# Reading an antibody interface with CsgF, mutant by mutant

The target is curli production assembly/transport component CsgF.

Target sequence: MRKANFLLLALAVSAPALADELLESYVTRLGANDHFNSSGQRLTSPALIIRQDRANFHKFGMRDPEDQSDVFFQDANNRELLQQFLSQGHTSSSAYRIIVNGQPLIRVNVYRSRQGDYVDVDIVGE

Starting antibody Fv, numbered sequentially along each chain: VH: QITLKESGPTLVKPTQTLTLTCTVSGFSLTSHDVHWIRQPPGKALEWLGVIWVAGNTRYNAAFMSRLTITKDNSKNQVVLTMNNMDPVDTATYYCARLSGRELSFAYWGQGTLVTVSS VL: DIQMTQSPSSLSASVGDRVTITCKASQDIQIPLAWYQQKPGKAPKLLIYDASNRHTGVPDRFSGSGYGTDFTFTISSLQPEDIATYFCQQSYQFPYTFGQGTKLEIK

Predicted starting complex, target first:
């Protein structure tokens, strides 16, 4: 019962455990600007693109009407850890492809667990 | 229908300032960036710059000292201003938009030829 | 800036022929390479994006391939309406840069 329940829960698509604390949730557009670093080079990693969106929002003041604010990624150290947070989360491979190749409206959910903080991303509009 | 249309003068004298307006339809400037690209007669296209949804810009370094791009979201207009025109700036000027999914220029205006001569 | 060099600068072929145009980048641009068709007096038309993907509505006879620095554009069976100039464009790094074009004529 114990092992089987945890294995089934670990195989569940996209759902975090109910015990994990949702720290923050925000919606943002990953525009074309978010796909380039400050040197003007194209970013092809989902984590780098999502990091660039928050750097544009918090550090450079580049915001559009669809961008919501957040507190968690005001901290540049948390922006730097986005790859780690995503790798520990449950974002689908299809969402990653849309992030890299498109300009989606996304929802970012930041969770805290006993194993550390992680991020789940959903596509909420194209 | 997604459309872009360039308008403005077709003849400018050397040293004068060029102002071109791109009027867009079928999409919102609050959702899509707009680029300016030019093509001298018989030559390769040259990317001039972009105005992002947020209103900030990036310019080609070769032109940035005399190039300004602005927009008015409510009027669906993007404006190119280029100072100190020279005969070598004679070109067809286009505004263009990326396809969101493809990040490539799927939508172009018809272009406007600007001739710079005395 | 990344220079895009096309070969050949012009070519002449018969209807039904296979046509190949190459584009070389002056540095590794990975994959964001587009191909455009431009007819005289008209705006460019997007054909291929990310080196090998056809834009919506583009006929199957148009294809592309490549990665890194060497890219190829192919028309598998040339049609009369394909008379145009073709050029590549990299979107890997600003400023975006374009090839000088290949003028295609029908014999």
């Amino acid at each position: 019962m114990r092992k089987a329940n945890f294995l089934l829960l670990a195989l569940a698509v996209s759902a975090p455990a109910l015990a994990d604390e949702l720290l923050e949730s925000y919606v943002t557009r990953l525009g074309a600007n978010d796909h380039f670093n400050s040197s003007g080079q194209r970013l092809t990693s989902p984590a780098l693109i999502i990091r660039q969106d928050r750097a544009n929002f918090h550090k450079f003041g580049m915001r559009d009407p669809e961008d919501q604010s957040d507190v968690f990624f005001q901290d540049a150290n948390n922006r730097e850890l986005l790859q780690q947070f995503l790798s520990q989360g449950h974002t689908s491979s299809s969402a990653y492809r849309i992030i890299v190749n498109g300009q989606p409206l996304i929802r970012v959910n930041v969770y805290r667990s006993r194993q550390g903080d992680y991020v789940d991303v959903d596509i909420v509009g194209e | 229908q997604i459309t872009l249309k360039e308008s403005g003068p077709t003849l400018v004298k050397p040293t004068q300032t060029l102002t071109l307006t791109c009027t867009v339809s079928g999409f919102s400037l609050t959702s899509h960036d707009v680029h300016w690209i030019r093509q001298p007669p018989g030559k390769a296209l040259e990317w001039l710059g972009v105005i992002w949804v947020a209103g900030n810009t990036r310019y080609n370094a070769a032109f940035m000292s005399r190039l300004t791009i602005t927009k008015d979201n409510s009027k669906n207009q993007v404006v190119l201003t280029m100072n100190n025109m020279d005969p070598v700036d004679t070109a067809t000027y286009y505004c263009a938009r990326l396809s969101g999914r493809e990040l490539s220029f799927a939508y172009w205006g018809q272009g406007t030829l600007v001739t710079v001569s005395s | 800036d990344i220079q895009m060099t096309q070969s050949p600068s012009s070519l002449s072929a018969s209807v039904g022929d296979r046509v190949t145009i190459t584009c070389k980048a002056s540095q590794d641009i990975q994959i964001p390479l587009a191909w455009y068709q431009q007819k005289p007096g008209k705006a460019p038309k997007l054909l291929i994006y990310d080196a090998s993907n056809r834009h919506t509505g583009v006929p199957d006879r148009f294809s592309g391939s490549g990665y890194g620095t060497d890219f190829t554009f192919t028309i598998s069976s040339l049609q009369p309406e394909d008379i145009a100039t073709y050029f590549c464009q990299q979107s890997y790094q600003f400023p975006y840069t374009f090839g000088q074009g290949t003028k295609l004529e029908i014999k």

All structures and outcomes here come from computation, and none from experiment.

## The heavy-chain loops and CDR-L3

Mutant 1 combines heavy-chain p.Ala54Glu + light-chain p.Tyr92Asn. The alanine rests against target Met62 and Arg63. The tyrosine packs against and hydrogen-bonds to target Gln41, and its backbone pairs with that of target Arg42. Our calculations indicate that the pair strongly disfavors complex formation relative to the template, meaning the best design so far. No reliable pose emerges, and either mutation could be responsible.

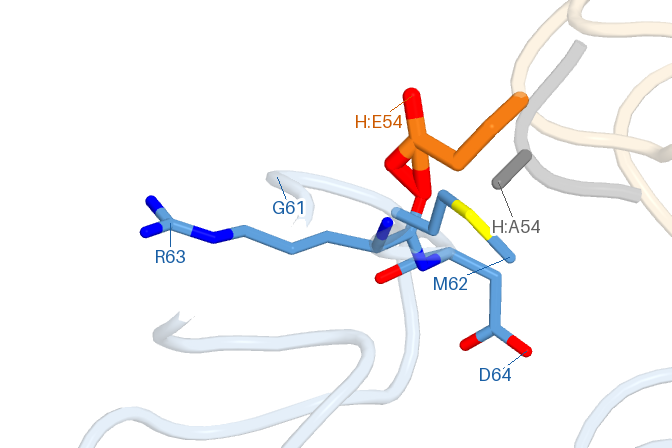
Heavy-chain p.Ala54Glu near target Met62, Arg63 and Asp64, with the old side chain gray, the new one orange and target residues blue. The close-ups each come from a single predicted structure, whose polar contacts are dashed; a bond that most other predictions lack is treated as absent in the text.

Mutant 2, heavy-chain p.Trp52Phe, shrinks a CDR-H2 ring that lies against target Ala32 and Asn33. The short version: likely much worse binding. The antibody cannot be placed with confidence, but a plausible reason is that this helical patch needs the broad face of tryptophan.

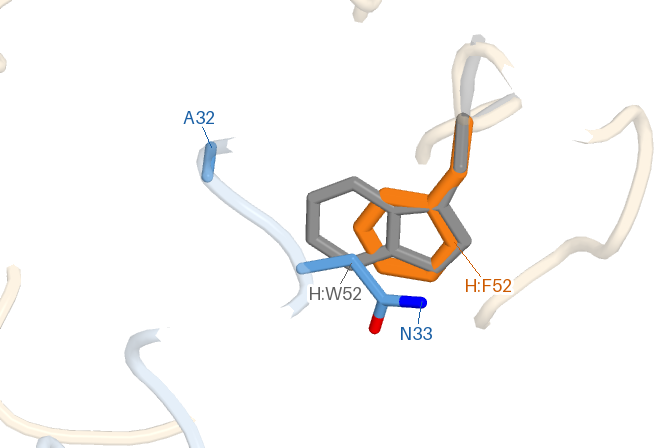
Heavy-chain p.Trp52Phe, overlaid on the template's pose, beside target Ala32 and Asn33.

Mutant 3 is heavy-chain p.Gly100Thr + light-chain p.Phe94Leu. The CDR-H3 glycine grazes target Asn101, Gly102 and Gln103, while the CDR-L3 phenylalanine contacts target Phe36 and Gly40 and shares a backbone hydrogen bond with the latter. This mutant is predicted to bind far less tightly than the template. Its pose is uncertain; lost loop flexibility, lost aromatic packing or both could be the cause.

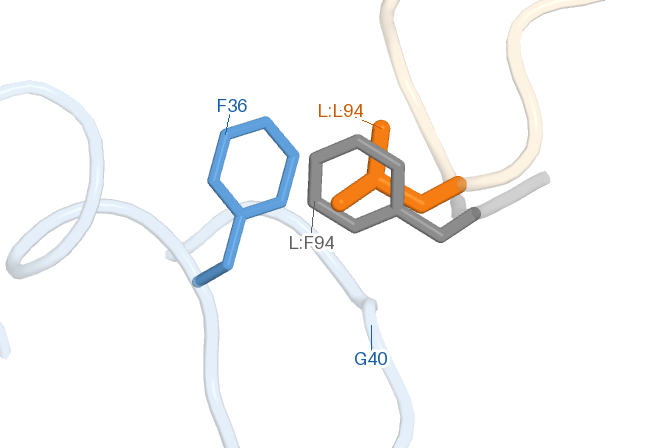
Light-chain p.Phe94Leu with target Phe36 and Gly40.

Mutant 4, heavy-chain p.Val53Ile, lengthens a CDR-H2 side chain that leans on target Asp64. Bottom line: poorer predicted binding. There may be little room for the extra carbon, though no dependable pose is available to show it.

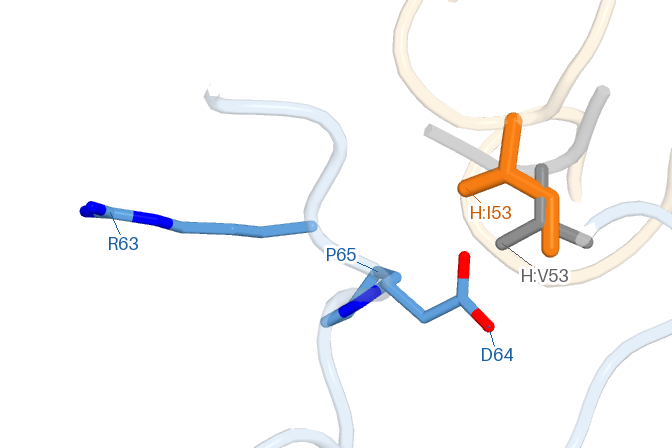
Heavy-chain p.Val53Ile with target Arg63, Asp64 and Pro65.

Mutant 5, heavy-chain p.Trp52Phe + light-chain p.Phe94Tyr, alters both the ring on target Ala32 and Asn33 and the ring on target Phe36 and Gly40. Computed scoring places it far below the template, with no settled pose. The heavy-chain mutation is already very costly alone, so we learn little about the tyrosine.

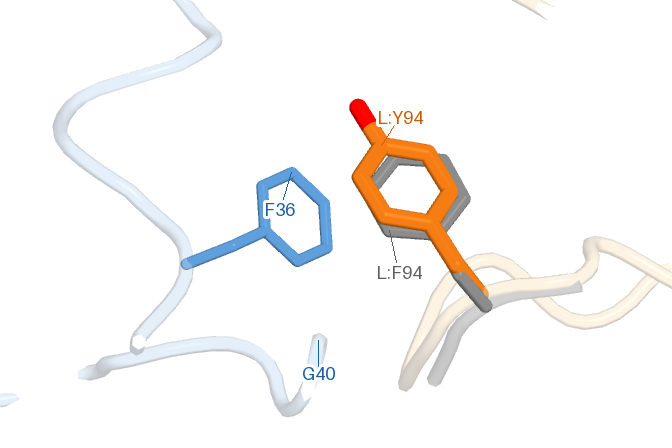
Light-chain p.Phe94Tyr, overlaid on the template's pose, beside target Phe36 and Gly40.

Mutant 6 is heavy-chain p.Ala54Ser + p.Leu103Ile. The alanine meets target Met62 and Arg63, and the CDR-H3 leucine sits among target His35, Arg42 and Gln103. Our calculations indicate that these mutations strongly disfavor complex formation. The new contacts are unresolved. Serine adds a hydroxyl and isoleucine branches closer to the backbone, so either might disturb a close fit.

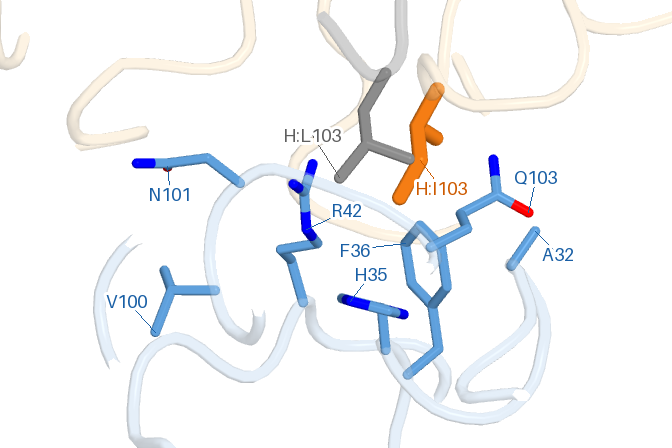
Heavy-chain p.Leu103Ile among target residues including His35, Phe36, Arg42 and Gln103.

Mutant 7, heavy-chain p.Thr30Arg, replaces a CDR-H1 residue that touches target Pro65. The short version: likely worse binding, so the starting design remains the template. Without a trustworthy pose, we can only suggest that a long, charged side chain suits this small nonpolar contact poorly.

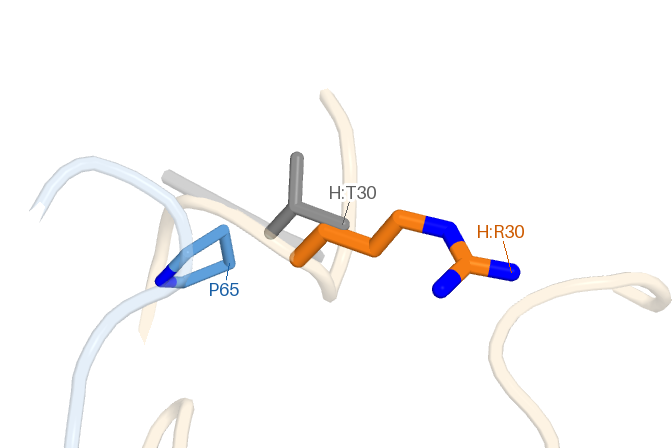
Heavy-chain p.Thr30Arg with target Pro65.

## The light chain at target Phe36 and Arg42

Mutant 8, light-chain p.Tyr96Trp, enlarges a CDR-L3 ring that rests on target Phe36. The modelled complex is tighter than the template's, and this mutant becomes the new template. Tryptophan keeps the same partner and probably covers it better. The heavy chain adjusts too: its Arg58 moves a hydrogen bond from the backbone of target Ser38 to that of Asn37, its Thr30 leaves target Pro65, and its Leu103 leaves target His35. A design can thus improve while shedding contacts.

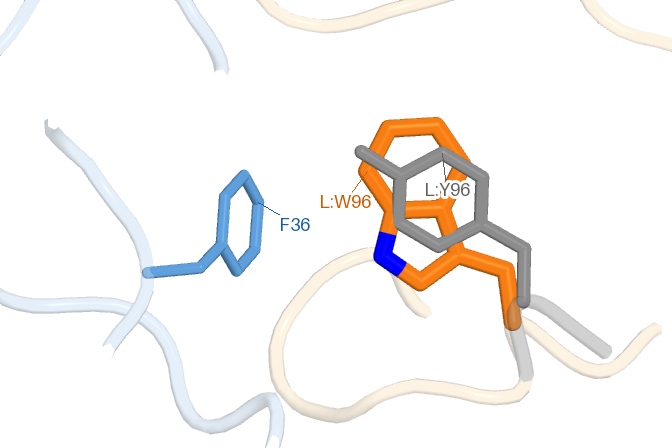
Light-chain p.Tyr96Trp with target Phe36.

Mutant 9, light-chain p.Pro32Phe, changes a CDR-L1 proline that only brushes target Arg42. Bottom line: improved predicted binding, and the mutation joins the template. Phenylalanine lies against target Arg42 and Thr44, apparently filling space that proline cannot reach; aromatic faces generally pair well with arginine. Heavy-chain Leu103 also regains target His35, and light-chain Gln93 gains a hydrogen bond to the backbone of target Gly40.

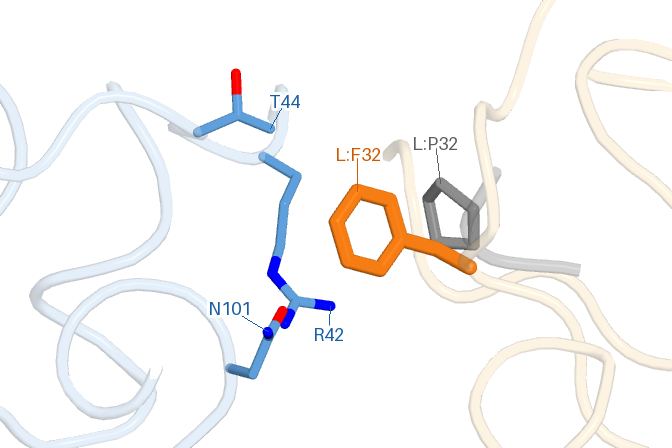
Light-chain p.Pro32Phe with target Arg42, Thr44 and Asn101.

Mutant 10 is heavy-chain p.Ala54Val + light-chain p.Trp96Val. In this template the alanine contacts target Met62, and the tryptophan contacts target Phe36. Computed scoring puts the mutant far below the template, and its pose is unreliable. Crowding near target Met62 and uncovering target Phe36 are both plausible causes, which the pair cannot separate.

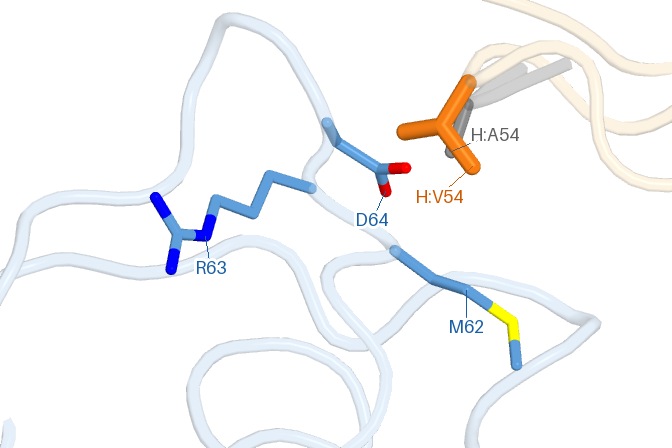
Heavy-chain p.Ala54Val, overlaid on the template's pose, beside target Met62, Arg63 and Asp64.

Mutant 11, light-chain p.Phe32Leu, swaps the ring on target Arg42 and Thr44 for an aliphatic side chain. Our calculations indicate that this disfavors complex formation. Leucine keeps target Arg42 but misses Thr44, and light-chain Gln93 loses its bond to target Gly40. Together with the proline result, this suggests that the site rewards reach and a flat face beyond simple hydrophobicity.

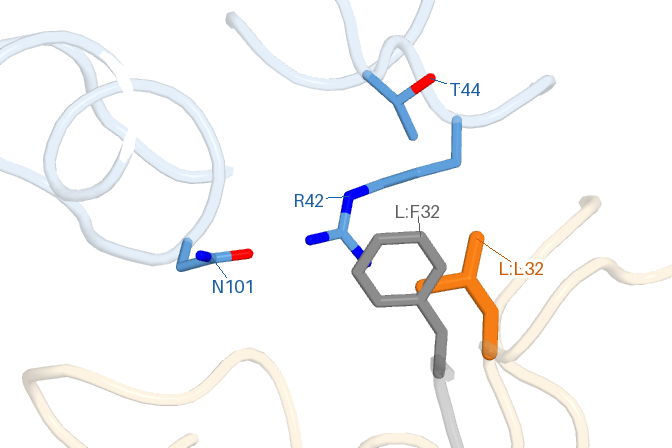
Light-chain p.Phe32Leu with target Arg42, Thr44 and Asn101.

## CDR-H3 and CDR-H2

Mutant 12 is heavy-chain p.Arg101Tyr. The arginine, salt-bridged to target Glu126 in the starting design, simply rests against it in this template. The short version: likely no change in binding, and the template stays. Tyrosine contacts target Gly102 and Glu126 and pairs its backbone with that of target Gln103. These contacts may only replace what arginine offers, which suggests the positive charge is dispensable.

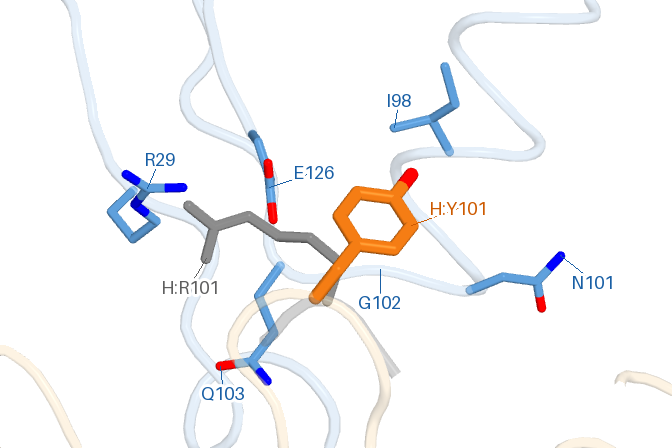
Heavy-chain p.Arg101Tyr among target residues including Gly102, Gln103 and Glu126.

Mutant 13, heavy-chain p.Trp52Leu, removes the aromatic ring from target Ala32 and Asn33. It is expected to bind far less tightly than the template and yields no credible pose. Since phenylalanine also fares badly, tryptophan's size and shape seem to matter here.

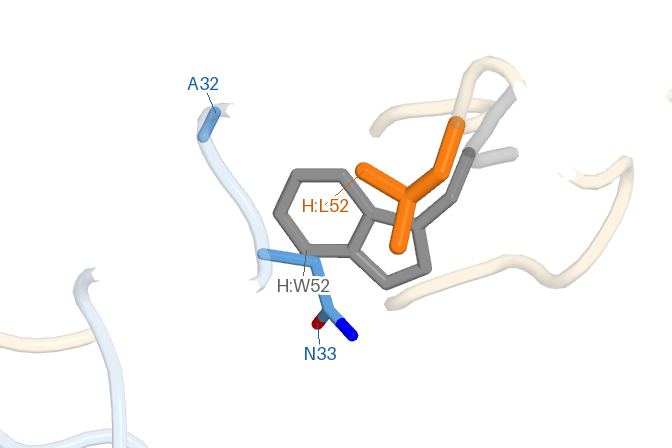
Heavy-chain p.Trp52Leu with target Ala32 and Asn33.

Mutant 14, heavy-chain p.Ala54Asp, puts a carboxylate where a methyl group meets target Met62. Bottom line: much poorer predicted binding. Aspartate keeps that contact, and light-chain Gln93 loses its bond to target Gly40, which hardly explains so large a drop. Repulsion from target Asp64 may contribute, but limited room would also fit the paired mutants carrying glutamate, serine or valine here.

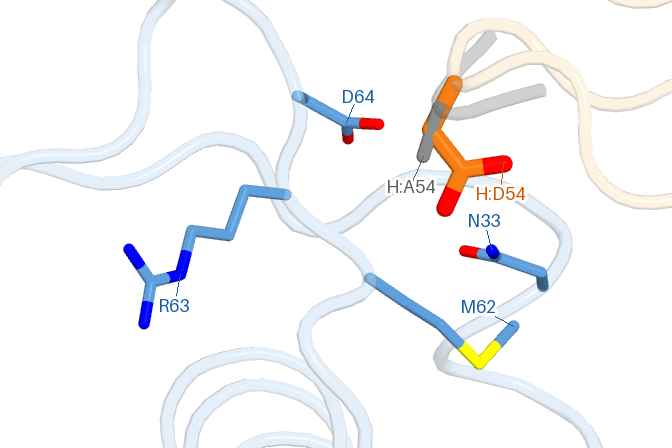
Heavy-chain p.Ala54Asp with target Asn33, Met62, Arg63 and Asp64.

Mutant 15 is heavy-chain p.Arg101Ala + p.Glu102Asn. The arginine lies against target Glu126, and the glutamate skims target Asn101 and Gln103. Computed scoring places the pair above the template, and both mutations are carried forward. The alanine only grazes target Asn101 and Gly102, while the asparagine's backbone hydrogen-bonds to target Gln103. Shorter, neutral side chains may let the loop settle more comfortably, but neither mutation can be credited alone.

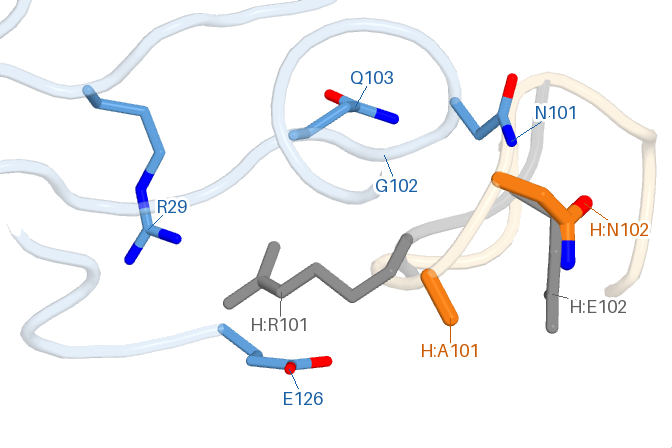
Heavy-chain p.Arg101Ala + p.Glu102Asn with target Arg29, Asn101, Gly102, Gln103 and Glu126.

## Around target Glu66 and the Asn37–Arg42 loop

Mutant 16, heavy-chain p.Ser31Asn, changes a CDR-H1 serine in glancing contact with target Glu66. Our calculations indicate that it is about neutral toward complex formation, and it is not kept. Asparagine makes the same marginal contact, probably too slight to matter. Heavy-chain Ala54 loses touch with target Arg63 at no evident cost.

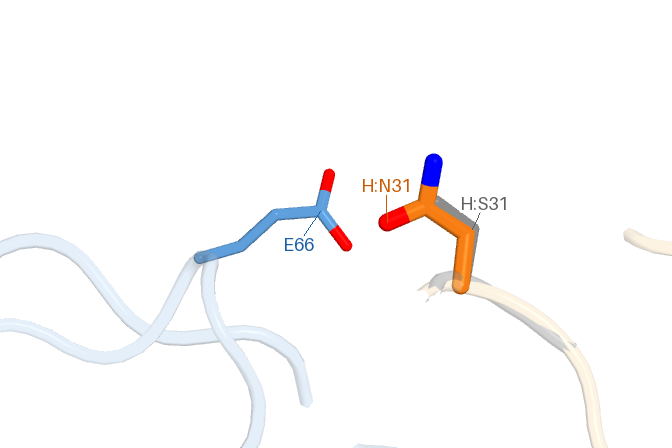
Heavy-chain p.Ser31Asn with target Glu66.

Mutant 17 is heavy-chain p.Arg58Lys + light-chain p.Phe32Pro. The arginine hydrogen-bonds to the backbone of target Asn37, and the phenylalanine covers target Arg42 and Thr44. The short version: likely worse binding. Lysine scarcely reaches target Ser38 and Gly40, and proline only brushes target Arg42. Light-chain Ser91 loses its hydrogen bonds to target Arg42, although light-chain Tyr92 gains one to target Gln41. Mutant 9 suggests that losing the ring contributes; the lysine's share is unknown.

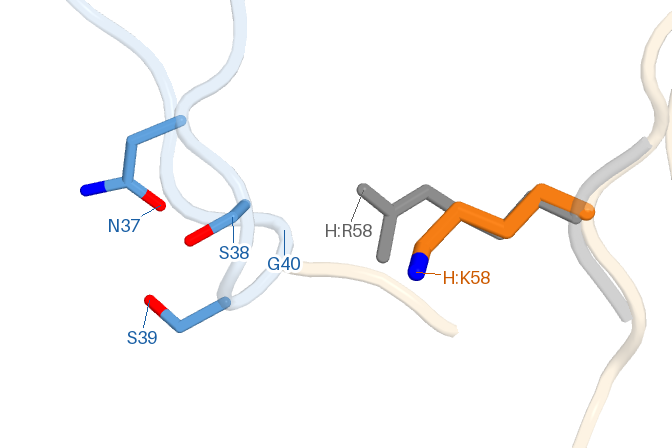
Heavy-chain p.Arg58Lys with target Asn37, Ser38, Ser39 and Gly40.

## The whole interface

The best design is mutant 15, carrying heavy-chain p.Arg101Ala + p.Glu102Asn and light-chain p.Pro32Phe + p.Tyr96Trp. Its interface is modelled with confidence, and its predicted binding is far better than that of the starting design.

Final sequence: VH: QITLKESGPTLVKPTQTLTLTCTVSGFSLTSHDVHWIRQPPGKALEWLGVIWVAGNTRYNAAFMSRLTITKDNSKNQVVLTMNNMDPVDTATYYCARLSGANLSFAYWGQGTLVTVSS VL: DIQMTQSPSSLSASVGDRVTITCKASQDIQIFLAWYQQKPGKAPKLLIYDASNRHTGVPDRFSGSGYGTDFTFTISSLQPEDIATYFCQQSYQFPWTFGQGTKLEIK

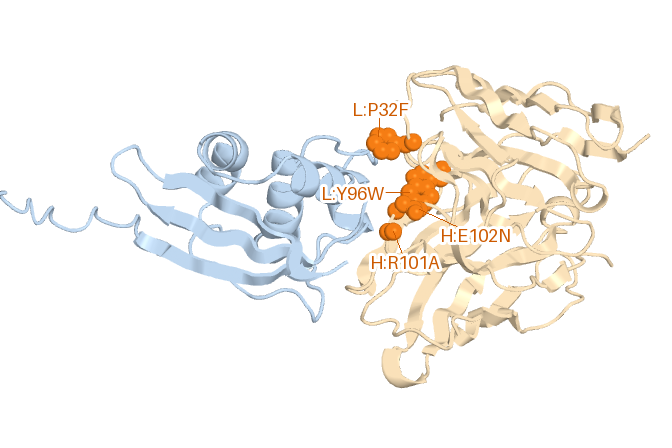
The final complex, with CsgF pale blue, the antibody pale orange and side chains that differ from the start as orange spheres.

On the light chain, the predictions favor large aromatic side chains along the target loop from Phe36 to Thr44. The clearest cases are light-chain Trp96 on target Phe36 and light-chain Phe32 on target Arg42 and Thr44. Light-chain Ser91 through Phe94 line the same loop with hydrogen bonds, many involving backbone atoms. Light-chain Tyr92 and Phe94 seem worth keeping, although they are changed only alongside other mutations.

On the heavy chain, the predictions favor the full tryptophan ring at position 52, against target Ala32 and Asn33, followed by compact Val53 and Ala54 against target Met62 through Asp64. In CDR-H3 they favor the small, neutral pair Ala101 and Asn102. Heavy-chain Leu103 nestles among target Ala32, His35, Phe36, Arg42 and Gln103, and heavy-chain Arg58 bonds to the backbone of target Asn37, but neither is tested alone.

The calculations argue against shrinking heavy-chain Trp52, enlarging heavy-chain Val53, putting aspartate (and perhaps anything larger than alanine) at heavy-chain position 54, placing arginine at heavy-chain position 30, and giving up the aromatic ring at light-chain position 32.